# Substitutions in a nanobody against Prp

The target was the ribosomal processing cysteine protease Prp from Anaerococcus, possibly a single domain of it.

Target sequence: MIDVTLLIKKEKRLGFAIKGHANFDQHGYDIVCAAVSILSYTAVNTLDYYEIDFDFFDDENEMKVSLKNSNEKSEIILNNFEIGIKTLLTNYNEYVNLNYREV

Starting nanobody: QVQLVESGGGLVQAGGSLRLSCAASGFTGRIRSMYWYRQAPGKEREWVAAIDVRSGTIRYADSVKGRFTISRDNAKNTVYLQMNSLKPEDTAVYYCNVYALSRGRLLPAYWGQGTQVTVSA

The predicted pose of the binder on its target:
Amino acid sequence: MIDVTLLIKKEKRLGFAIKGHANFDQHGYDIVCAAVSILSYTAVNTLDYYEIDFDFFDDENEMKVSLKNSNEKSEIILNNFEIGIKTLLTNYNEYVNLNYREV
Amino acid sequence: QVQLVESGGGLVQAGGSLRLSCAASGFTGRIRSMYWYRQAPGKEREWVAAIDVRSGTIRYADSVKGRFTISRDNAKNTVYLQMNSLKPEDTAVYYCNVYALSRGRLLPAYWGQGTQVTVSA
């Protein structure tokens, strides 16, 4: 199970965190891992491309992206990430979970 | 092409200090964050410290807080780990790692050869 958490403050998206076991015993888990990875790295690279300030941390157990402030571009980028995860949930909800956390 | 070179390890008595360094070269993308990990014999590699080179945010594993300090040289792609109040349980091979951003592609994690730290009782 891959746990995806959106970080929310006053209805604004301030980042996300991804935790998952490297447990590849389950059929189809590799596909979901690849999909979540491309969605998350695309979000990080797009935030960087538009020179948005964020903290990035990946210790092999958790990948976390945190913004101190939101703006129009960061909201679009993080909303796109959220939509991507929800799209994945449509067909793979047994392998990925989406949660929200007030920060 | 990409190289990570750790140095500064050695044998030290408990309570002593060591300063590790990691020089990064050959990157085609911008380095975004730099990390120290360690692996003791028979154990899984564990994260020790991290620095986000753009934001300046620093994090430590609980086991080393207050004893270790990560820093970097902005003019060089070099990260340091100052290790104070060393304990025998700090004995491990220490590795640095980086996350580098590149336009339109994912970059793999980069690993050096590591540097041995041995802390005698």
């Amino acid at each position: 199970m891959i746990d995806v958490t959106l970080l929310i403050k006053k209805e604004k998206r301030l980042g996300f965190a991804i935790k998952g076991h490297a447990n590849f015993d389950q059929h189809g888990y590799d596909i979901v891992c690849a999909a979540v990875s491309i969605l998350s790295y695309t979000a990080v690279n797009t935030l960087d491309y538009y020179e948005i300030d964020f903290d990035f941390f990946d210790d092999e157990n958790e990948m976390k992206v945190s913004l101190k402030n939101s703006n129009e571009k960061s909201e679009i980028i993080l909303n796109n990430f959220e939509i991507g995860i929800k799209t994945l949930l449509t067909n793979y909800n047994e392998y990925v979970n989406l949660n929200y956390r007030e920060v | 092409q990409v190289q990570l070179v750790e140095s500064g390890g050695g044998l030290v008595q408990a309570g002593g200090s060591l300063r590790l360094s990691c020089a990064a070269s050959g990157f085609t993308g911008r380095i975004r964050s730099m990390y120290w990990y360690r692996q003791a014999p028979g154990k899984e590699r564990e994260w020790v410290a991290a620095i986000d080179v753009r934001s300046g945010t620093i994090r430590y594993a609980d086991s080393v807080k207050g004893r270790f300090t990560i820093s970097r040289d902005n003019a060089k792609n070099t990260v340091y780990l100052q290790m104070n109040s060393l304990k025998p349980e700090d004995t491990a091979v220490y590795y640095c790692n980086v996350y580098a951003l590149s336009r339109g592609r994912l970059l793999p994690a980069y690993w050096g050869q590591g540097t041995q730290v041995t802390v005698s009782a």

The site comprised a helix bearing target Y41, V44, N45 and D48, an acidic loop containing F54, and a strand running D55, F56, F57, D58. Numbering is sequential along each chain, not by an antibody scheme. All structures and binding effects here were computed, not measured. Each mutant was made from the baseline, the best design up to that point.

## R to Y at position 30, S to K at 33, R to H at 54

Binder R30 in CDR1 and R54 in CDR2 formed salt bridges with target D48, while S33 grazed target F56. Against the baseline, this mutant's predicted binding was judged far worse. No reliable pose emerged. Removing arginines from an acidic site may have hurt, as may crowding position 33.

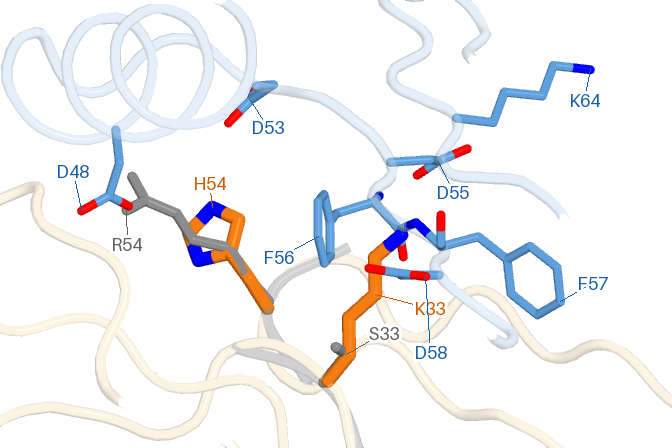
S to K at 33 and R to H at 54 on the earlier pose near target D48, D55 and F56, with old side chains gray, new ones orange and target residues blue. Throughout, dashed lines are the polar contacts of just the one model drawn; a bond that most other predictions lack is treated as absent in the text.

## S to D at position 33, Y to F at 99

Binder S33 lay at the edge of target F56, and Y99 in CDR3 packed against target Y41 and F56. In simulations, the mutant bound far less favorably, with no dependable placement. A carboxylate probably suited this acidic surface poorly, though the missing hydroxyl could also have mattered.

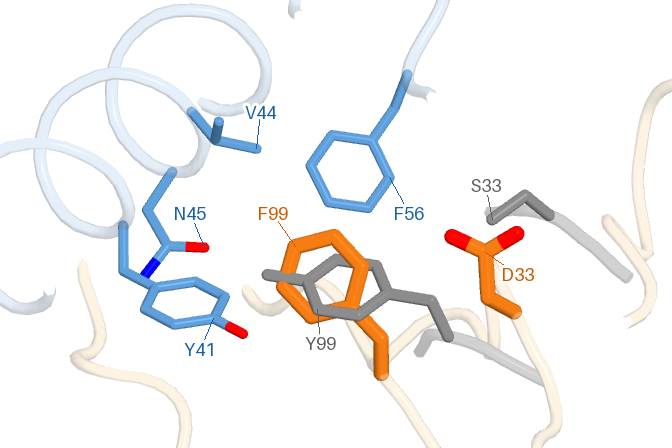
Y to F at 99 and S to D at 33, with target Y41 and F56.

## R to A at position 32, D to Y at 52, Y to N at 99

Binder R32 rested on target F54 and F56 and hydrogen-bonded to the F54 backbone. Binder D52 bonded to the target's F56 backbone but sat near the like-charged D55, and binder Y99 touched target Y41 and F56. Predicted affinity fell. The pose was uncertain, but shortening the side chains at 32 and 99 plausibly cost packing.

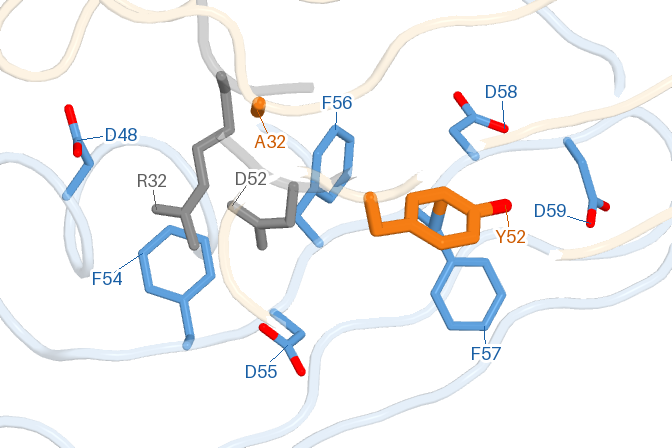
D to Y at 52 and R to A at 32, with target F54 to F57.

## R to A at position 32, L to I at 106

Binder R32 covered target F54 and F56, and L106 in CDR3 leaned on target Y41. The pair produced weaker computed binding and no trustworthy pose. Alanine, lacking arginine's reach and charge, seemed the likelier cause.

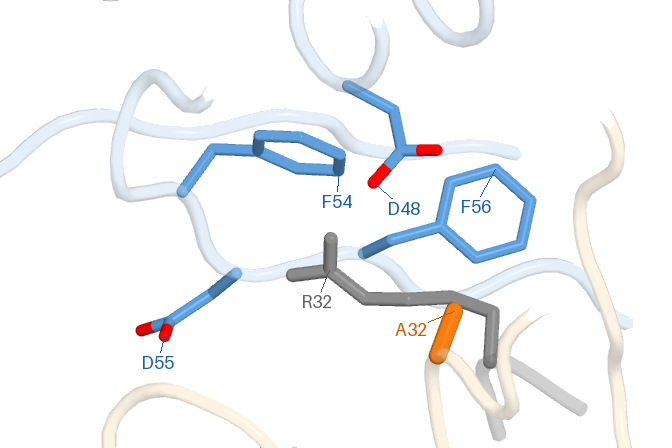
R to A at 32, with target D48, F54 and F56.

## R to I at position 32, Y to F at 35

Binder R32 held the target's F54 backbone, while Y35 lay against target F57 and D58 and bonded to the D58 backbone. The substitutions appeared detrimental to predicted binding. The complex did not settle. Both removed hydrogen-bonding groups, suggesting that nonpolar bulk was not enough.

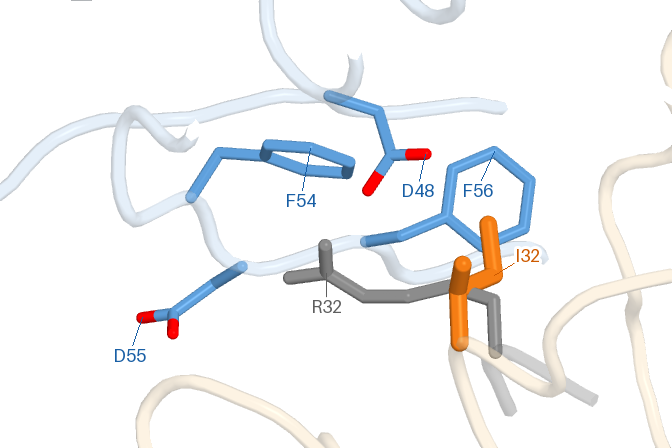
R to I at 32, with target F54 and F56.

## D to Y at position 52, L to F at 101

Binder D52 bonded to the target's F56 backbone beside the negative D55, and L101 in CDR3 packed only on target D48. The mutant's predicted binding was judged better, and it became the baseline.

Binder Y52 packed on target D55 and F57, while F101 reached target V44, D48, F54 and F56. Binder R30 and S33 gained hydrogen bonds to the target backbone, although R32, Y35 and W47 lost some packing. Relieving charge repulsion and filling a hydrophobic patch probably helped, but neither substitution was tested alone. Tyrosine at 52 had also appeared in an earlier loss, so its partners mattered.

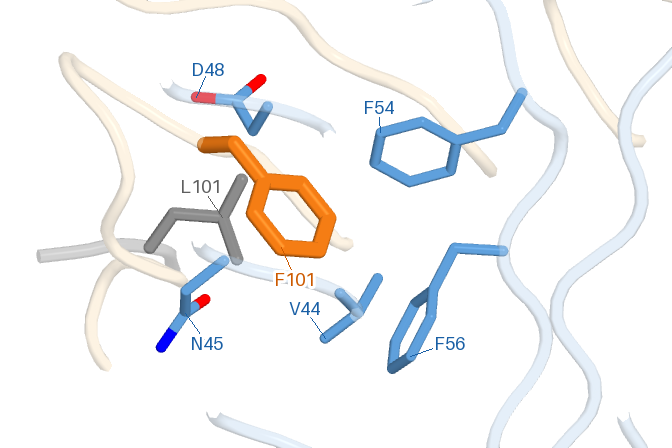
L to F at 101, with target V44, D48, F54 and F56.

## S to T at position 33, Y to H at 99, L to I at 106

Binder S33 now bonded to the target's F56 backbone, and Y99 packed on target F56 and D58, bonding to the latter's backbone. Binder L106 touched target Y41 and F56, with a backbone hydrogen bond to N45. In simulations, the mutant bound far more favorably, and all three substitutions were carried forward.

Binder T33 and I106 kept their predecessors' contacts, and H99 kept the packing without the hydrogen bond. Binder Y52 gained packing on target F56, while R54 and S55 each lost an interaction. These shifts hardly explained so large a gain. A snugger fit around target F56 was one possibility.

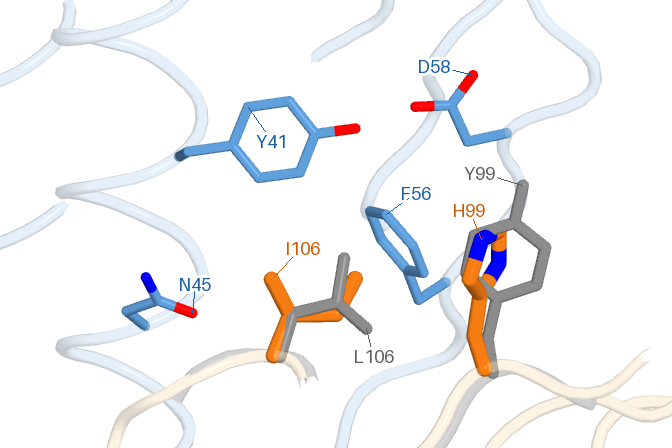
L to I at 106 and Y to H at 99, with target Y41, N45, F56 and D58.

## I to T at position 58, G to D at 104, R to G at 105

Binder I58 in CDR2 had no lasting contact. In CDR3, the G104 backbone bonded to target D48, and R105 brushed target N45 and D48. Predicted affinity stayed about where it was, and the baseline was retained. Binder T58 and D104 made no stable contact, and G105 only skimmed target N45, so the bond from 104 seemed dispensable in this combination.

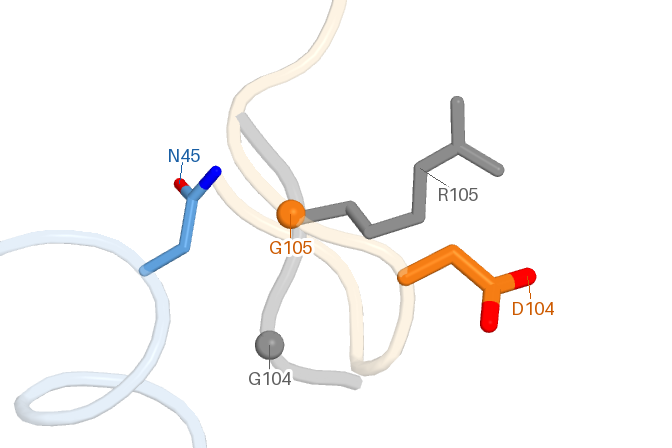
G to D at 104 and R to G at 105 near target N45, with the old binder laid onto the new pose.

## R to P at position 32, Y to R at 52, R to K at 105

Binder R32 now paired with target D48, bonded to the I52 backbone and packed on F54. Binder Y52 spanned target D55, F56 and F57, while R105 was peripheral. The substitutions produced much weaker modelled binding and no credible pose. Proline may have distorted CDR1, and arginine probably could not replace a flat ring on the strand.

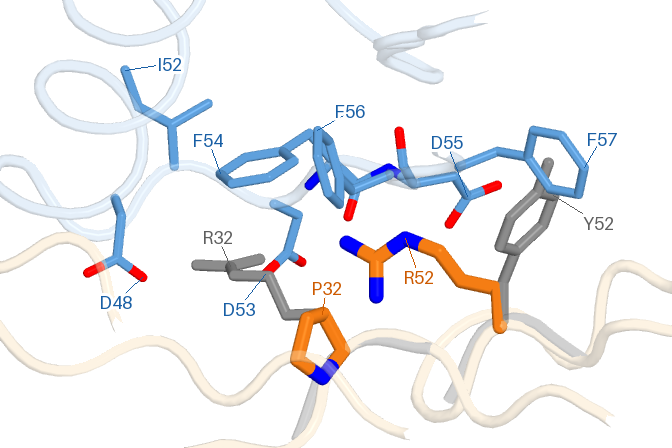
Y to R at 52 and R to P at 32 on the earlier pose, with target D48 and F54 to F57.

## S to F at position 102, G to T at 104

Binder S102 barely met target D48, to which the G104 backbone bonded. The pair appeared strongly detrimental to predicted binding. Binder F102 found no steady partner, and the T104 backbone bonded to target N45 instead. The added bulk may have reshaped CDR3.

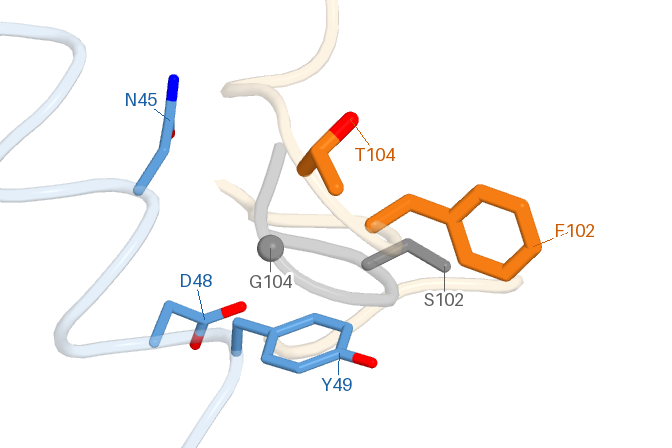
G to T at 104 and S to F at 102, with target N45, D48 and Y49.

## T to Q at position 57, R to G at 59, F to D at 101

In binder CDR2, T57 grazed target D55, and R59 lay on target F57 while pairing with E62. Binder F101 filled the patch around target V44, F54 and F56. Predicted binding was judged far worse, and the pose was unresolved. Aspartate put a negative charge on a hydrophobic patch beside target D48, and glycine removed a salt bridge, so either could have been responsible.

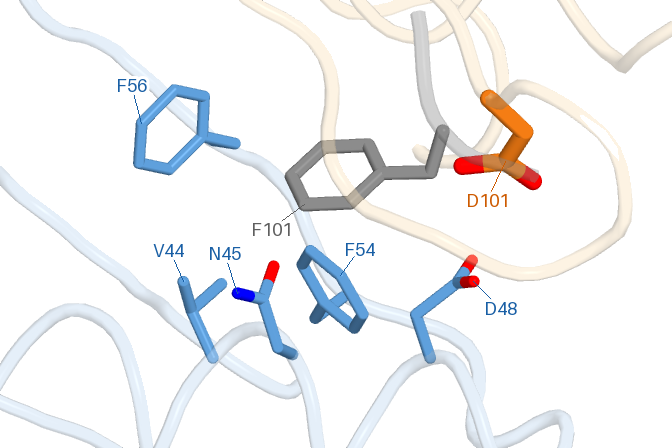
F to D at 101 on the earlier pose, with target V44, D48, F54 and F56.

## F to M at position 101, S to R at 102, R to E at 103

Binder F101 sat between the target's helix and strand. Binder S102 and R103 lightly touched target D48, and R103 also Y49. In simulations, the mutant bound far less favorably and lacked a convincing pose. Methionine perhaps filled the patch less well than a ring, and glutamate may have repelled target D48.

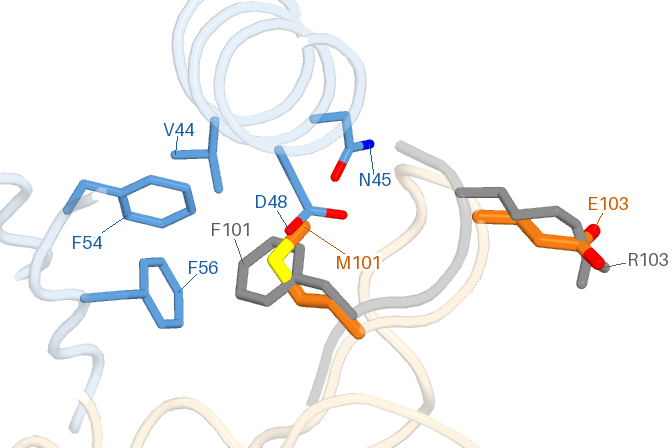
F to M at 101 and R to E at 103, with target V44, D48, F54 and F56.

## T to S at position 33, R to F at 59, F to S at 101

Binder T33 bonded to the target's F56 backbone, R59 engaged target F57 and E62, and F101 covered the hydrophobic patch. Predicted affinity fell sharply, with no reliable pose. Serine at 33 had made the same bond earlier, which pointed toward the lost ring at 101 or the lost charge at 59.

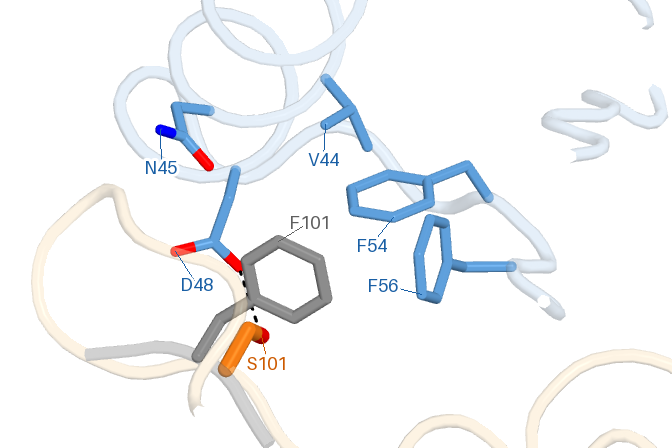
F to S at 101, with target V44, F54 and F56.

## G to L at position 104, I to Y at 106

The binder's G104 backbone bonded to target D48, and I106 packed on target Y41 and F56. The pair produced much weaker computed binding. Binder L104 had no steady contact, and Y106 kept the backbone bond to target N45 but lost the packing. Tyrosine was probably too large there, and a new salt bridge from binder R30 to target E51 did not compensate.

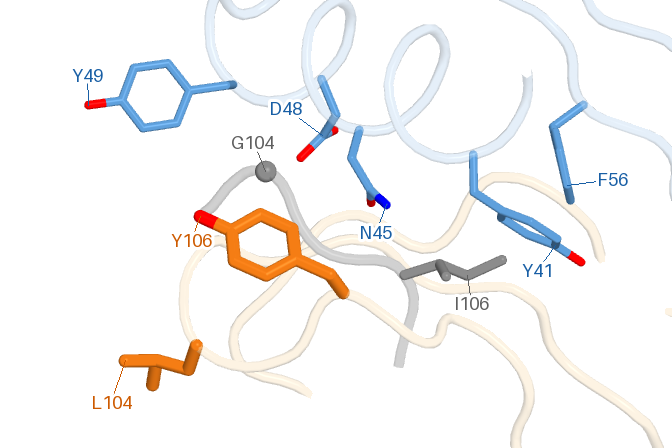
I to Y at 106 and G to L at 104, with target Y41, N45, D48 and F56.

## R to Y at position 30, T to W at 57, R to Q at 103

Binder R30 held target D48 by a salt bridge and a bond to its backbone, while T57 and R103 only brushed the target. The substitutions appeared highly detrimental to predicted binding. Binder Y30 scarcely reached target D48, W57 found no partner, and Q103 stayed marginal. Binder R32 lost its bond to target I52, and Y52 its packing on target F56. Losing the grip on D48 was a likely contributor.

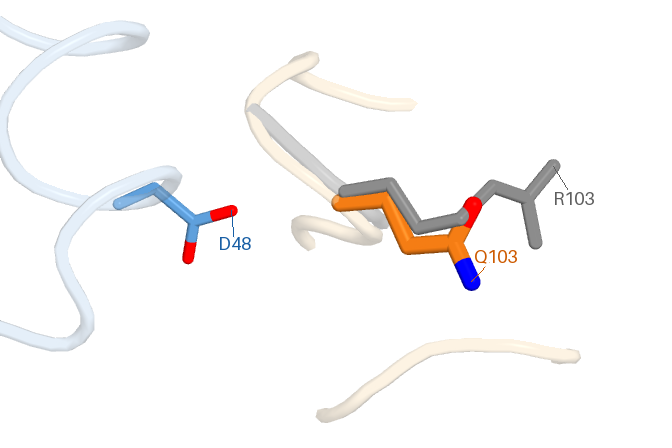
R to Q at 103, with target D48.

## R to D at position 32, Y to K at 35, R to N at 103

Binder R32 paired with target D48, Y35 engaged target F57 and the D58 backbone, and R103 skimmed the helix. Predicted binding was judged far worse, and no pose could be trusted. Charge reversal at 32 probably turned attraction into repulsion, while lysine gave up the ring at 35.

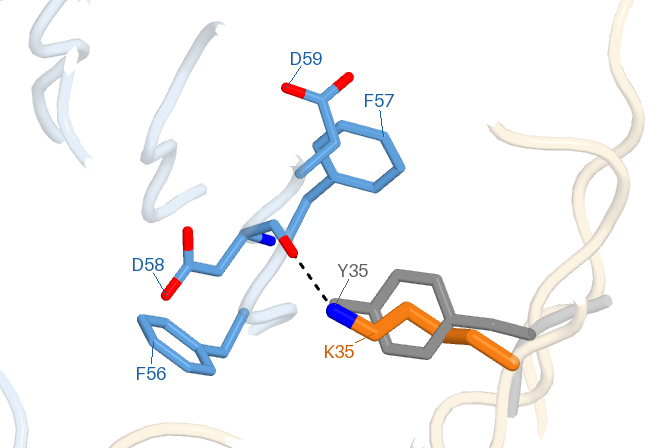
Y to K at 35, with target F56 to D59.

## S to N at position 102, R to G at 105

Binder S102 and R105 both grazed target D48, and R105 also N45. In simulations, the mutant bound far less favorably. The new residues made the same light contacts, though binder Y52 lost its packing on target F56. The contacts did not explain the size of the drop, particularly as G105 had been part of a neutral mutant.

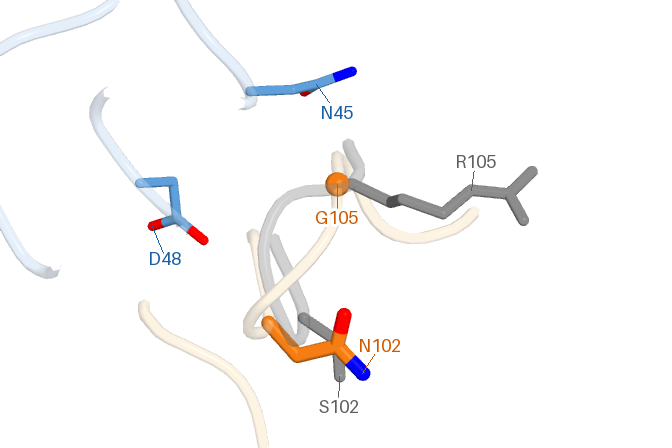
R to G at 105 and S to N at 102, with target N45 and D48.

## R to S at position 32, R to G at 105

Binder R32 linked target D48, I52 and F54, while R105 hardly touched the helix. Predicted affinity fell steeply. Binder S32 merely brushed target F56, and the G105 backbone bonded to target N45. Binder F101 lost contact with target F56, and G104 its bond to target D48. Losing the arginine at 32 seemed the likelier cause.

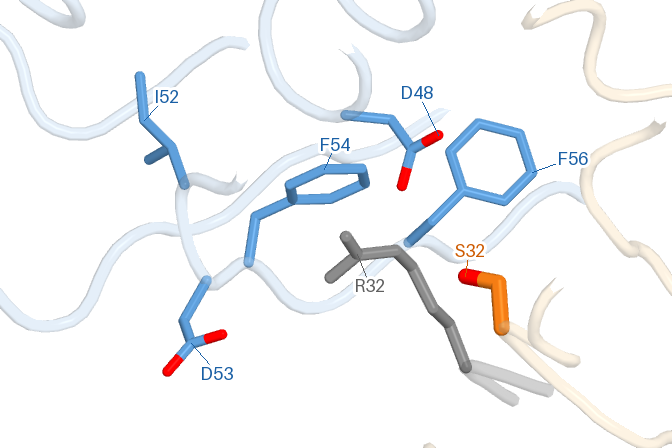
R to S at 32, with target D48, I52, F54 and F56.

## R to Y at position 30, R to K at 32, G to Y at 104

Binder R30 and R32 both formed salt bridges with target D48, and the G104 backbone bonded to it. The substitutions produced much weaker predicted binding. Binder Y30 hydrogen-bonded to target D48, K32 kept only the packing on target F54, and Y104 reached target N45 and Y49. With both salt bridges gone, positive charge alone seemed insufficient at 32.

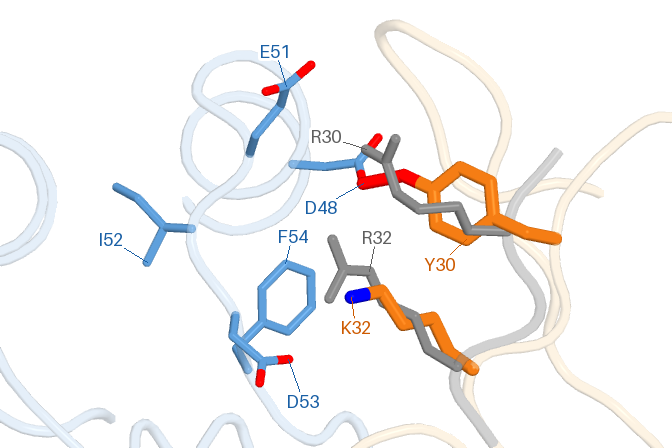
R to K at 32 and R to Y at 30, with target D48, I52 and F54.

## The final design

The best design carried S to T at position 33, D to Y at 52, Y to H at 99, L to F at 101 and L to I at 106. It was predicted to bind far better than the start, with a confidently modelled interface.

Final sequence: QVQLVESGGGLVQAGGSLRLSCAASGFTGRIRTMYWYRQAPGKEREWVAAIYVRSGTIRYADSVKGRFTISRDNAKNTVYLQMNSLKPEDTAVYYCNVHAFSRGRILPAYWGQGTQVTVSA

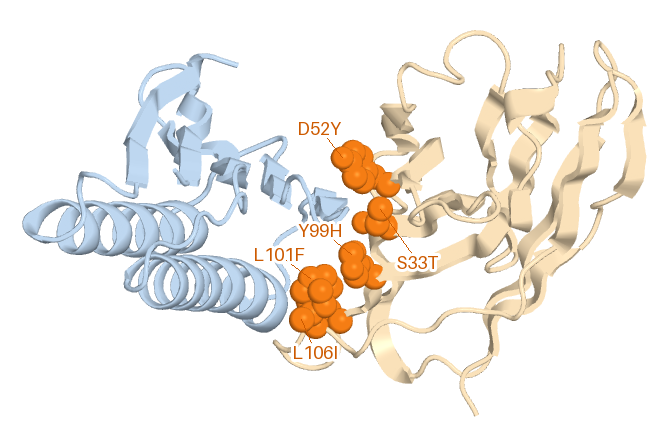
The final complex, with the target pale blue, the binder pale orange and side chains differing from the start as orange spheres.

## What this target wants

The predictions favored a close fit around target F56: phenylalanine at binder position 101, tyrosine at 52, histidine at 99, isoleucine at 106, and a small hydroxyl-bearing residue, threonine, at 33. Binder Y35, W47, A50 and R59 covered target F57.

Around this core, they favored arginines facing the target's acids, with binder R30 and R32 on D48, R54 on D53 and R59 on E62. Every mutant that replaced R30, R32 or F101 fared worse in the models.

The predictions argued against acidic residues at binder positions 32, 33, 52 and 101, and against bulky ones at 102, 104 and 106. Since substitutions always came in groups, these preferences remain inferences about individual positions.